Scientist: The target is a SUKH-3 immunity protein from a toxin-antitoxin system: MTELWNWKIDDRMTVAEVSTALADVLGLAVVSMGAADPARLPLDAVVCDVWLRPGEFPTSVDCYGIPDGVPEVGVIAAFARRLGRPCLFVDDTLDPGRHLLVGSDGTIRPVHLDVTEDDDGDVLSNLRLCSTHSPRCRAWSQCHQSQWAPDSVVPALAAA

The starting design is an 89-residue minibinder: SLKEKKNLIAEALQLTRQAFGGDAGEPVELLFQIKDNVTKNSARIKEAAELAAQAYEIIKERADKSQEKARELIETMAELVKKLEEAAQ

Co-folded model of the target and the binder:
Amino acid sequence: MTELWNWKIDDRMTVAEVSTALADVLGLAVVSMGAADPARLPLDAVVCDVWLRPGEFPTSVDCYGIPDGVPEVGVIAAFARRLGRPCLFVDDTLDPGRHLLVGSDGTIRPVHLDVTEDDDGDVLSNLRLCSTHSPRCRAWSQCHQSQWAPDSVVPALAAA
Amino acid sequence: SLKEKKNLIAEALQLTRQAFGGDAGEPVELLFQIKDNVTKNSARIKEAAELAAQAYEIIKERADKSQEKARELIETMAELVKKLEEAAQ
Repeated sequence: MTELWNWKIDDRMTVAEVSTALADVLGLAVVSMGAADPARLPLDAVVCDVWLRPGEFPTSVDCYGIPDGVPEVGVIAAFARRLGRPCLFVDDTLDPGRHLLVGSDGTIRPVHLDVTEDDDGDVLSNLRLCSTHSPRCRAWSQCHQSQWAPDSVVPALAAA
Repeated sequence: SLKEKKNLIAEALQLTRQAFGGDAGEPVELLFQIKDNVTKNSARIKEAAELAAQAYEIIKERADKSQEKARELIETMAELVKKLEEAAQ
């Protein structure tokens, strides 16, 4: 069993910087897609694909070959702490603008963004907390159907 | 859910490489295009579904069904097509 993860970083990063940080957090070797033919990558390798987009979270990461049972949210939080940079990944809801914001300290909060479709992918803007202070978040069922309800905060994970 | 679709793509990629070995190029490339349409753009789920159906037909045609991994791949691709088509509606 294997998983695909995807997230964004609030700074411009190279594939080498991402791969190194991810390998350190996972304790596993990480290979970049740009380094080899995708069809010829090692079968047991964790593989990352990194690309840049304009915006506040310009570095996008797809990562696959992650062993089953590795905690996605926990790893991305540790990754954010290791870099000292916020990260962003989509929450598993019907709303494509619903994301989880991982602070540079590893804390995790649900957020909303406006999503504008573009030929080269979604453009995300206007980040705002998912909060009971917002009438929309109080009323909208998608905010409450997620395990990440309004005002949810997961405190920073253990640094050890 | 999005997580289910992503995990089906990851599983399909692994099984394709196991079942085809050195001949995996075309199905792997299609699976990466499906990945991109799922992870990069919320509006591209219909395109992802179309690519998945195409990849599924190629895999059914070319896979050696005497191999366990090839049979697992065919089942995984069927589920991926189903999930993407449901999401595209």

How does it sit?

Colleague: All structures and outcomes here are computed, not measured. The binder's first helix lies along the target's N-terminal residues and reaches Y64 and L43. Its second helix crosses the target's P38, M33 and acidic D49 and D62, and the following loop meets target residues 117 to 122.

Scientist: Binder K35 touches the target's L4 and forms salt bridges with D49 and D62. Does predicted binding survive K35H intact?

Colleague: No, it weakens greatly, and no reliable pose emerges. Losing the positive charge beside those aspartates probably hurts in this setting.

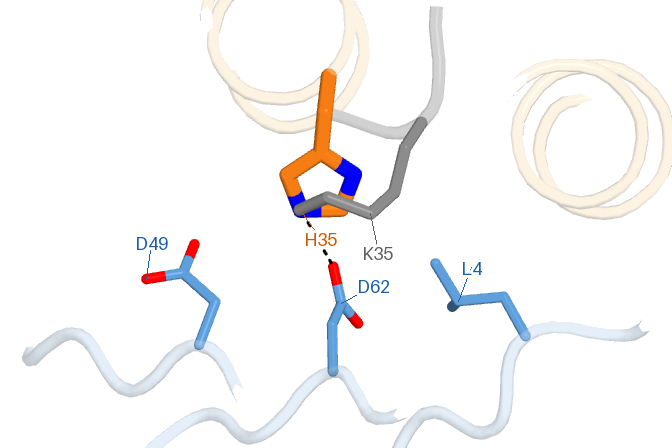
K35H near target L4, D49 and D62, with the old side chain gray, the new one orange and target residues blue. In every panel, a dashed line is a polar contact in that particular model; a bond that most other predictions lack is treated as absent in the text.

Scientist: Binder A10 rests against target E3 and L4. Tell me plainly whether A10S helps or harms predicted binding.

Colleague: It helps greatly, and this mutant becomes the parent. Serine keeps those contacts and hydrogen-bonds to the target's T2 and the backbone of E3 and G65. A small hydroxyl seems to satisfy polar groups that alanine cannot.

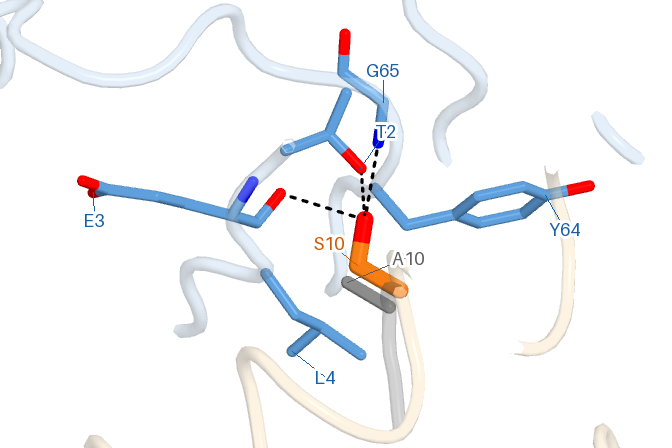
A10S with target T2, E3, L4, Y64 and G65.

Scientist: Binder E11 touches target M1 and hydrogen-bonds to T2's backbone. Will E11R let the binder engage more strongly?

Colleague: No, less strongly, by the prediction. Arginine still meets M1 but loses the hydrogen bond, which may explain the drop.

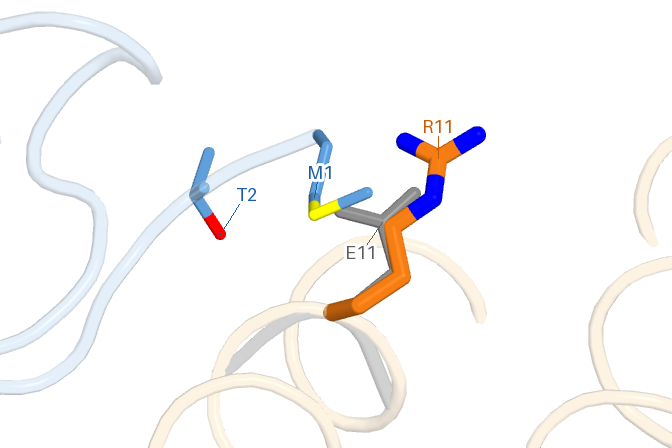
E11R with target M1 and T2.

Scientist: Binder K6 contacts target L4 and N6, L13 touches Y64, and S42 meets P96 and hydrogen-bonds to D122. Does the K6L+L13F+S42P mutant hold on as well as the parent?

Colleague: No, it is predicted to hold on far less well, with no trustworthy placement. Leucine and proline remove hydrogen-bond donors, but no single replacement can be blamed.

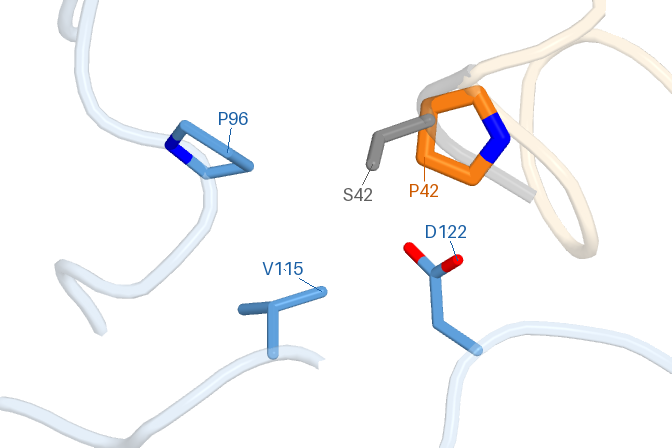
S42P laid onto the parent's pose, with target P96, V115 and D122.

Scientist: Binder S1 hydrogen-bonds to target D92, N41 bonds to D118's backbone and touches G121, and A43 grazes E117. Could you tell me whether S1A+N41F+A43I improves affinity?

Colleague: No, predicted affinity drops. The phenylalanine lies against target residues 119 to 121 and the isoleucine against P96 and E117, but the hydrogen bonds to D92 and D118 go. Greasy contacts may be poor compensation on such an acidic surface.

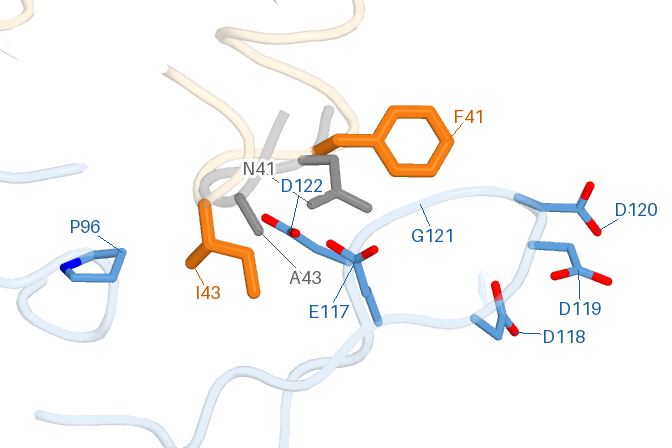
N41F+A43I with target P96, E117 to D120, G121 and D122.

Scientist: Binder L2 hydrogen-bonds to target D92 through its backbone. Can L2K be regarded as beneficial?

Colleague: No, it is predicted to be inconsequential, so the parent stays. Lysine keeps the same bond, which presumably needs no particular side chain.

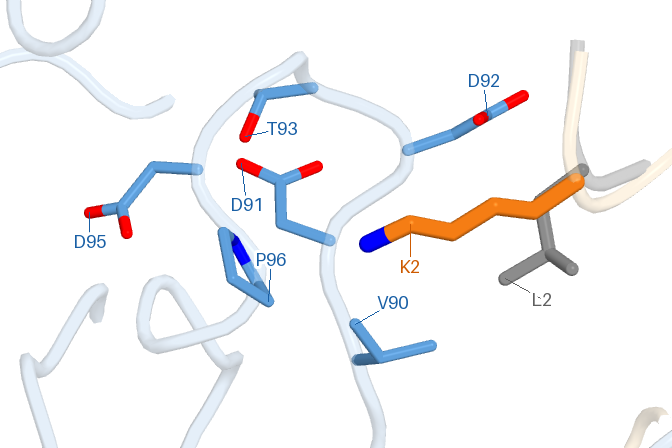
L2K near target V90, D91, D92, T93, D95 and P96.

Scientist: Binder F32 sits against target M33, P38 and Y64. K40 pairs with D49 and meets W51 and D122, while N41 meets D118 and G121. Does binding survive F32Y+K40I+N41D?

Colleague: No, it is predicted to weaken sharply, and the pose becomes uncertain. Removing a positive charge and adding a negative one may suit this acidic region badly, though the tyrosine could contribute too.

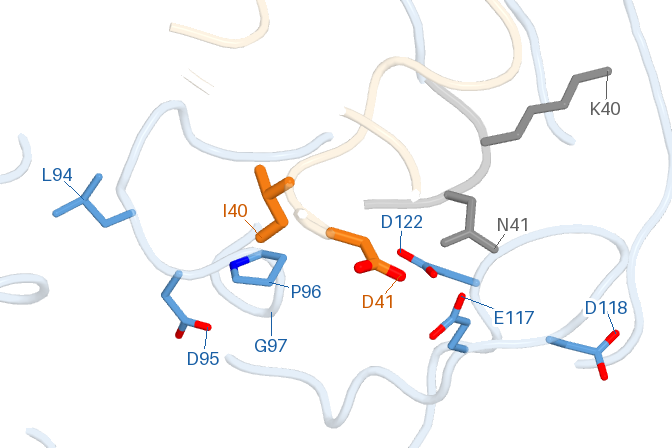
K40I+N41D laid onto the parent's pose, near target P96, E117, D118 and D122.

Scientist: Binder D36 lies near the like charges of target D49 and D62, T39 touches N6 and hydrogen-bonds to D62, and N41 bonds to D118. Does D36N+T39K+N41G help or harm?

Colleague: It harms predicted binding badly, leaving no dependable pose. The charge changes look sensible, so lost hydrogen bonds or a floppier loop might be responsible.

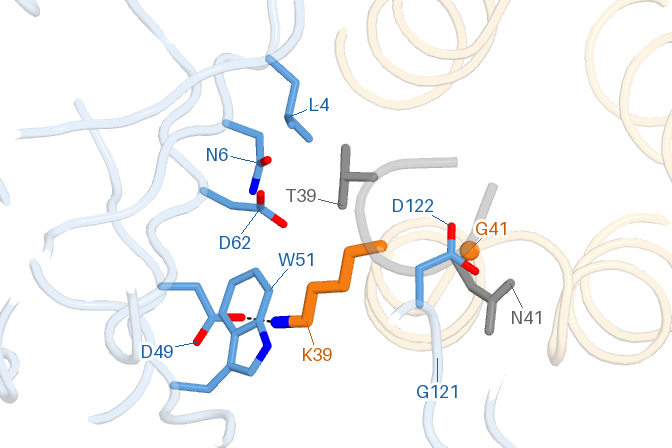
T39K+N41G with target L4, N6, D49, W51, D62, G121 and D122.

Scientist: Binder L13 touches target Y64, K35 bridges D49 and D62, and S42 bonds to D122. Will L13F+K35H+S42P make the binder engage more strongly?

Colleague: Yes, far more strongly in the prediction, and this is the new parent. The pose shifts. F13 nestles among the target's L41, V47, Y64 and G65. H35 lies against M33 and D62 and hydrogen-bonds to D49 and Y64. P42 has no lasting contact, and the binder's tip leaves D92, while its K6 gains a salt bridge to D62.

Each replacement appeared earlier in a poorer mutant, so context evidently matters. The two rings may suit the shifted pose together, but neither is isolated here.

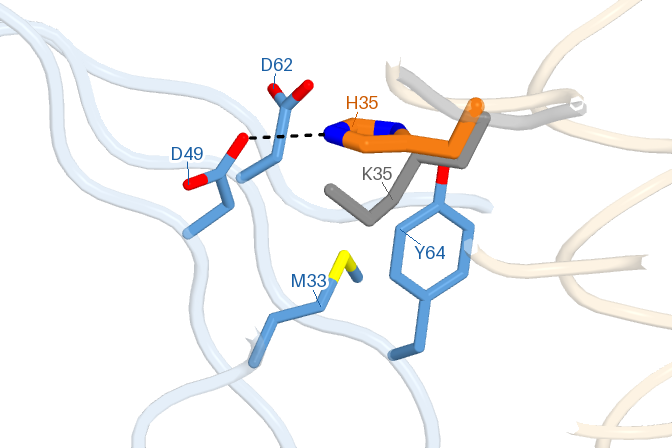
K35H with target M33, D49, D62 and Y64, the old binder laid onto the new pose.

Scientist: Binder Q14 touches target T2 and G65 and bonds to I66's backbone. R17 bonds to the backbone of P42, L43 and A45, and V28 touches P38. Does Q14W+R17W+V28R hold on as well?

Colleague: No, far less well by prediction, with no convincing pose. Bulky tryptophans probably cannot reproduce those hydrogen bonds, although V28R may share the blame.

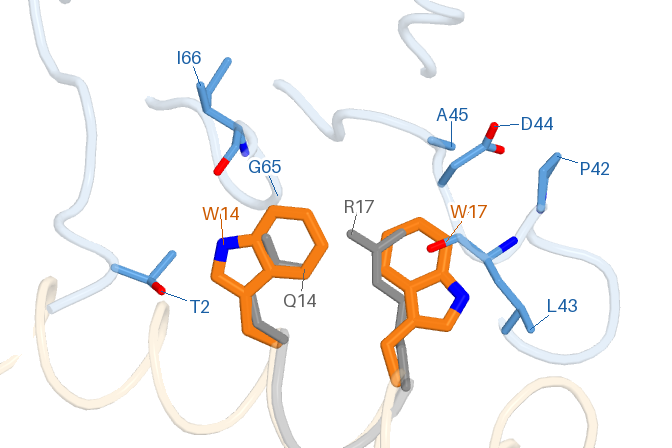
Q14W+R17W laid onto the parent's pose, with target T2, P42 to A45, G65 and I66.

Scientist: Binder G25 skims target P38 and A39, F32 covers M33, P38 and V47, and T39 touches W51. Does G25W+F32L+T39W improve affinity?

Colleague: No, computed affinity falls steeply. The tryptophans meet A39 and W51, but leucine retains only M33, and binder F13 loses L41. Added bulk at the edges may not make up for a looser hydrophobic center.

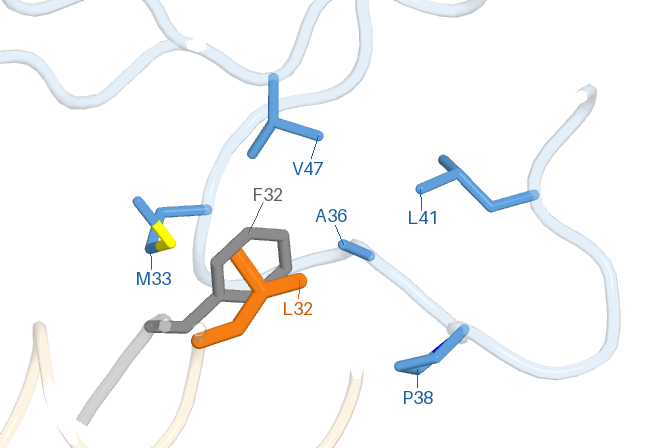
F32L with target M33, A36, P38, L41 and V47.

Scientist: Binder R17 grips the target's backbone at P42, L43 and A45, H35 bonds to D49 and Y64, and T39 touches W51. Is R17K+H35N+T39Y beneficial?

Colleague: No, it is predicted to be very detrimental. The pose shifts, and lysine keeps only the P42 bond. Asparagine bonds to D62 and Y64 but leaves M33 and D49, while tyrosine reaches N6, K8 and V90. Losing arginine's branched donor group and histidine's ring plausibly outweighs the gains.

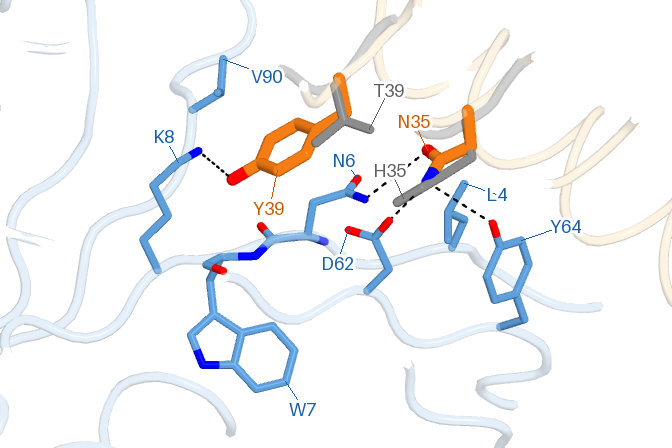
H35N+T39Y near target L4, N6, K8, D62, Y64 and V90, the old binder laid onto the new pose.

Scientist: Binder F13 sits among target L41, V47, Y64 and G65. Does binding survive F13E?

Colleague: No, predicted binding weakens drastically, with no credible pose. Burying a carboxylate in that hydrophobic patch is probably costly.

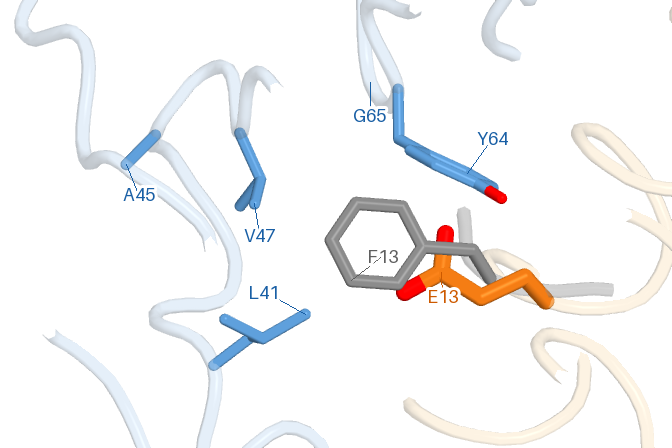
F13E with target L41, A45, V47, Y64 and G65.

Scientist: Binder E11 now just brushes target T2, E29 touches P38, and H35 lies among M33, D49, D62 and Y64. Does E11Q+E29R+H35Y help or harm?

Colleague: It does great harm in the prediction. Glutamine remains peripheral and arginine keeps P38. Tyrosine bonds to D49 and D62 but no longer to Y64, and binder T39 and K40 lose W51. The larger ring might push the helix away, though it isn't tested alone.

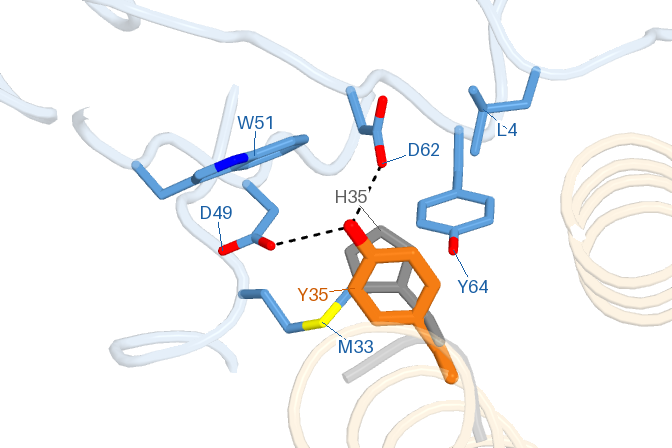
H35Y with target L4, M33, D49, W51, D62 and Y64.

Scientist: Back to binder F13, among target L41, V47, Y64 and G65. Will F13M engage more strongly?

Colleague: No, it is expected to engage far less strongly. Methionine keeps only Y64. Being hydrophobic seems insufficient, as the patch apparently needs a broad ring to fill it.

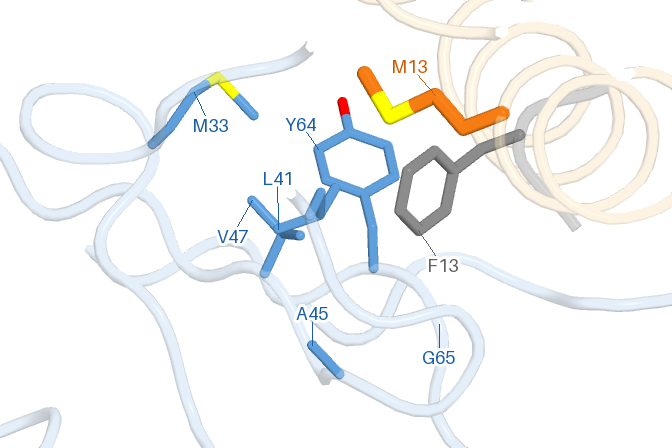
F13M with target M33, L41, A45, V47, Y64 and G65.

Scientist: Binder S10 bonds to target T2's backbone and touches L4 and Y64. Does the S10Y mutant hold on as well?

Colleague: No, it is modelled to hold on less well. Tyrosine meets V47 and Y64, but the T2 bond goes, the pose shifts, and binder F13 loses L41 and V47. The ring seems to crowd F13 out.

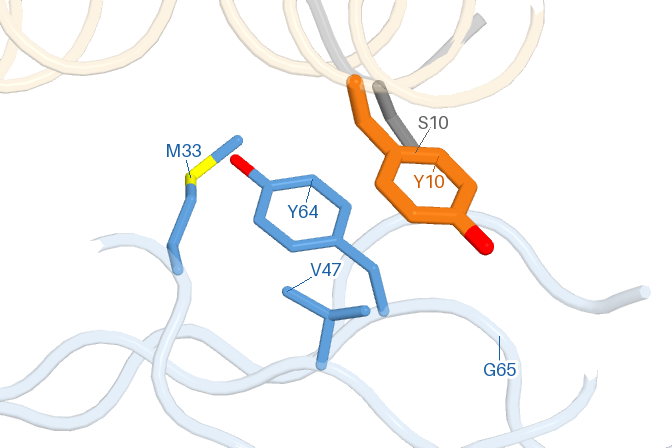
S10Y with target M33, V47, Y64 and G65, the old binder laid onto the new pose.

Scientist: Binder E11 grazes target T2, F13 fills the patch by V47, and K40 pairs with D49 and touches W51. Does E11A+F13M+K40E improve affinity?

Colleague: No, predicted affinity drops a long way. Alanine touches M1, methionine again keeps only Y64, and glutamate puts a like charge beside D49. F13M alone is very damaging, so the others' share is unclear.

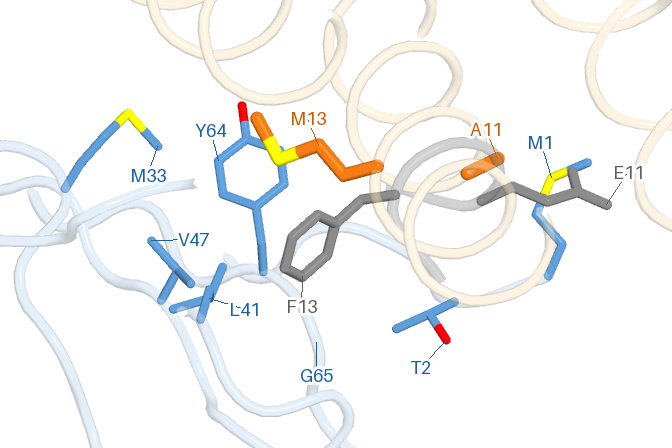
F13M+E11A with target M1, T2, M33, L41, V47, Y64 and G65.

Scientist: Binder E11 has only that faint contact with target T2. Is E11K beneficial?

Colleague: No, the predicted effect is negligible, and the parent stays. Lysine also merely grazes T2. Unlike the earlier E11R, this replacement has no hydrogen bond to lose, which may explain the tolerance.

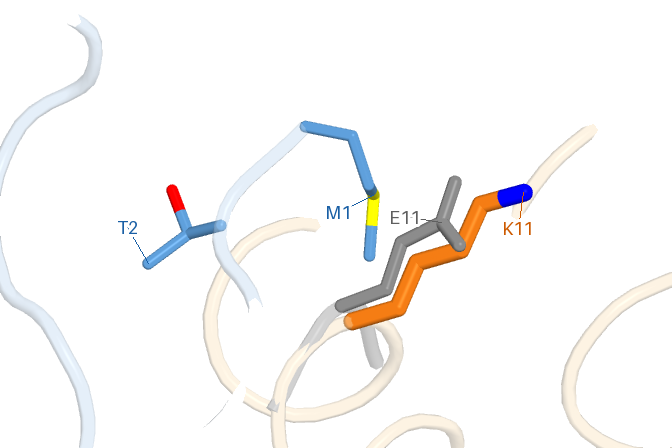
E11K with target M1 and T2.

Scientist: Which design is best overall?

Colleague: The one carrying A10S+L13F+K35H+S42P, predicted to bind far better than the start, with a confidently modelled interface: SLKEKKNLISEAFQLTRQAFGGDAGEPVELLFQIHDNVTKNPARIKEAAELAAQAYEIIKERADKSQEKARELIETMAELVKKLEEAAQ

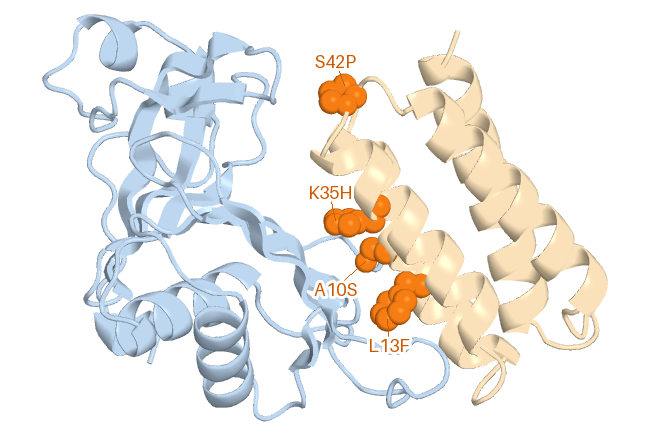
The final complex, with the target pale blue, the binder pale orange and the side chains differing from the start as orange spheres.

Scientist: What does this target want from a binder?

Colleague: The predictions most clearly favor small, polar serine at binder position 10, beside the target's N-terminal backbone, and phenylalanine at 13, against its L41, V47 and Y64. Alongside that phenylalanine, they favor histidine at 35, bonding to target D49 and Y64.

Combined replacements suggest, less firmly, keeping the binder's Q14 and R17 for backbone hydrogen bonds, F32 for hydrophobic contact, and K6 and K40 opposite the target's aspartates. Binder positions 2 and 11 appear to tolerate lysine where their side chains contribute little. The predictions disfavor bulk at 10, glutamate or methionine at 13, and probably trading hydrogen bonds for greasy contacts or adding negative charge near the target's acidic residues.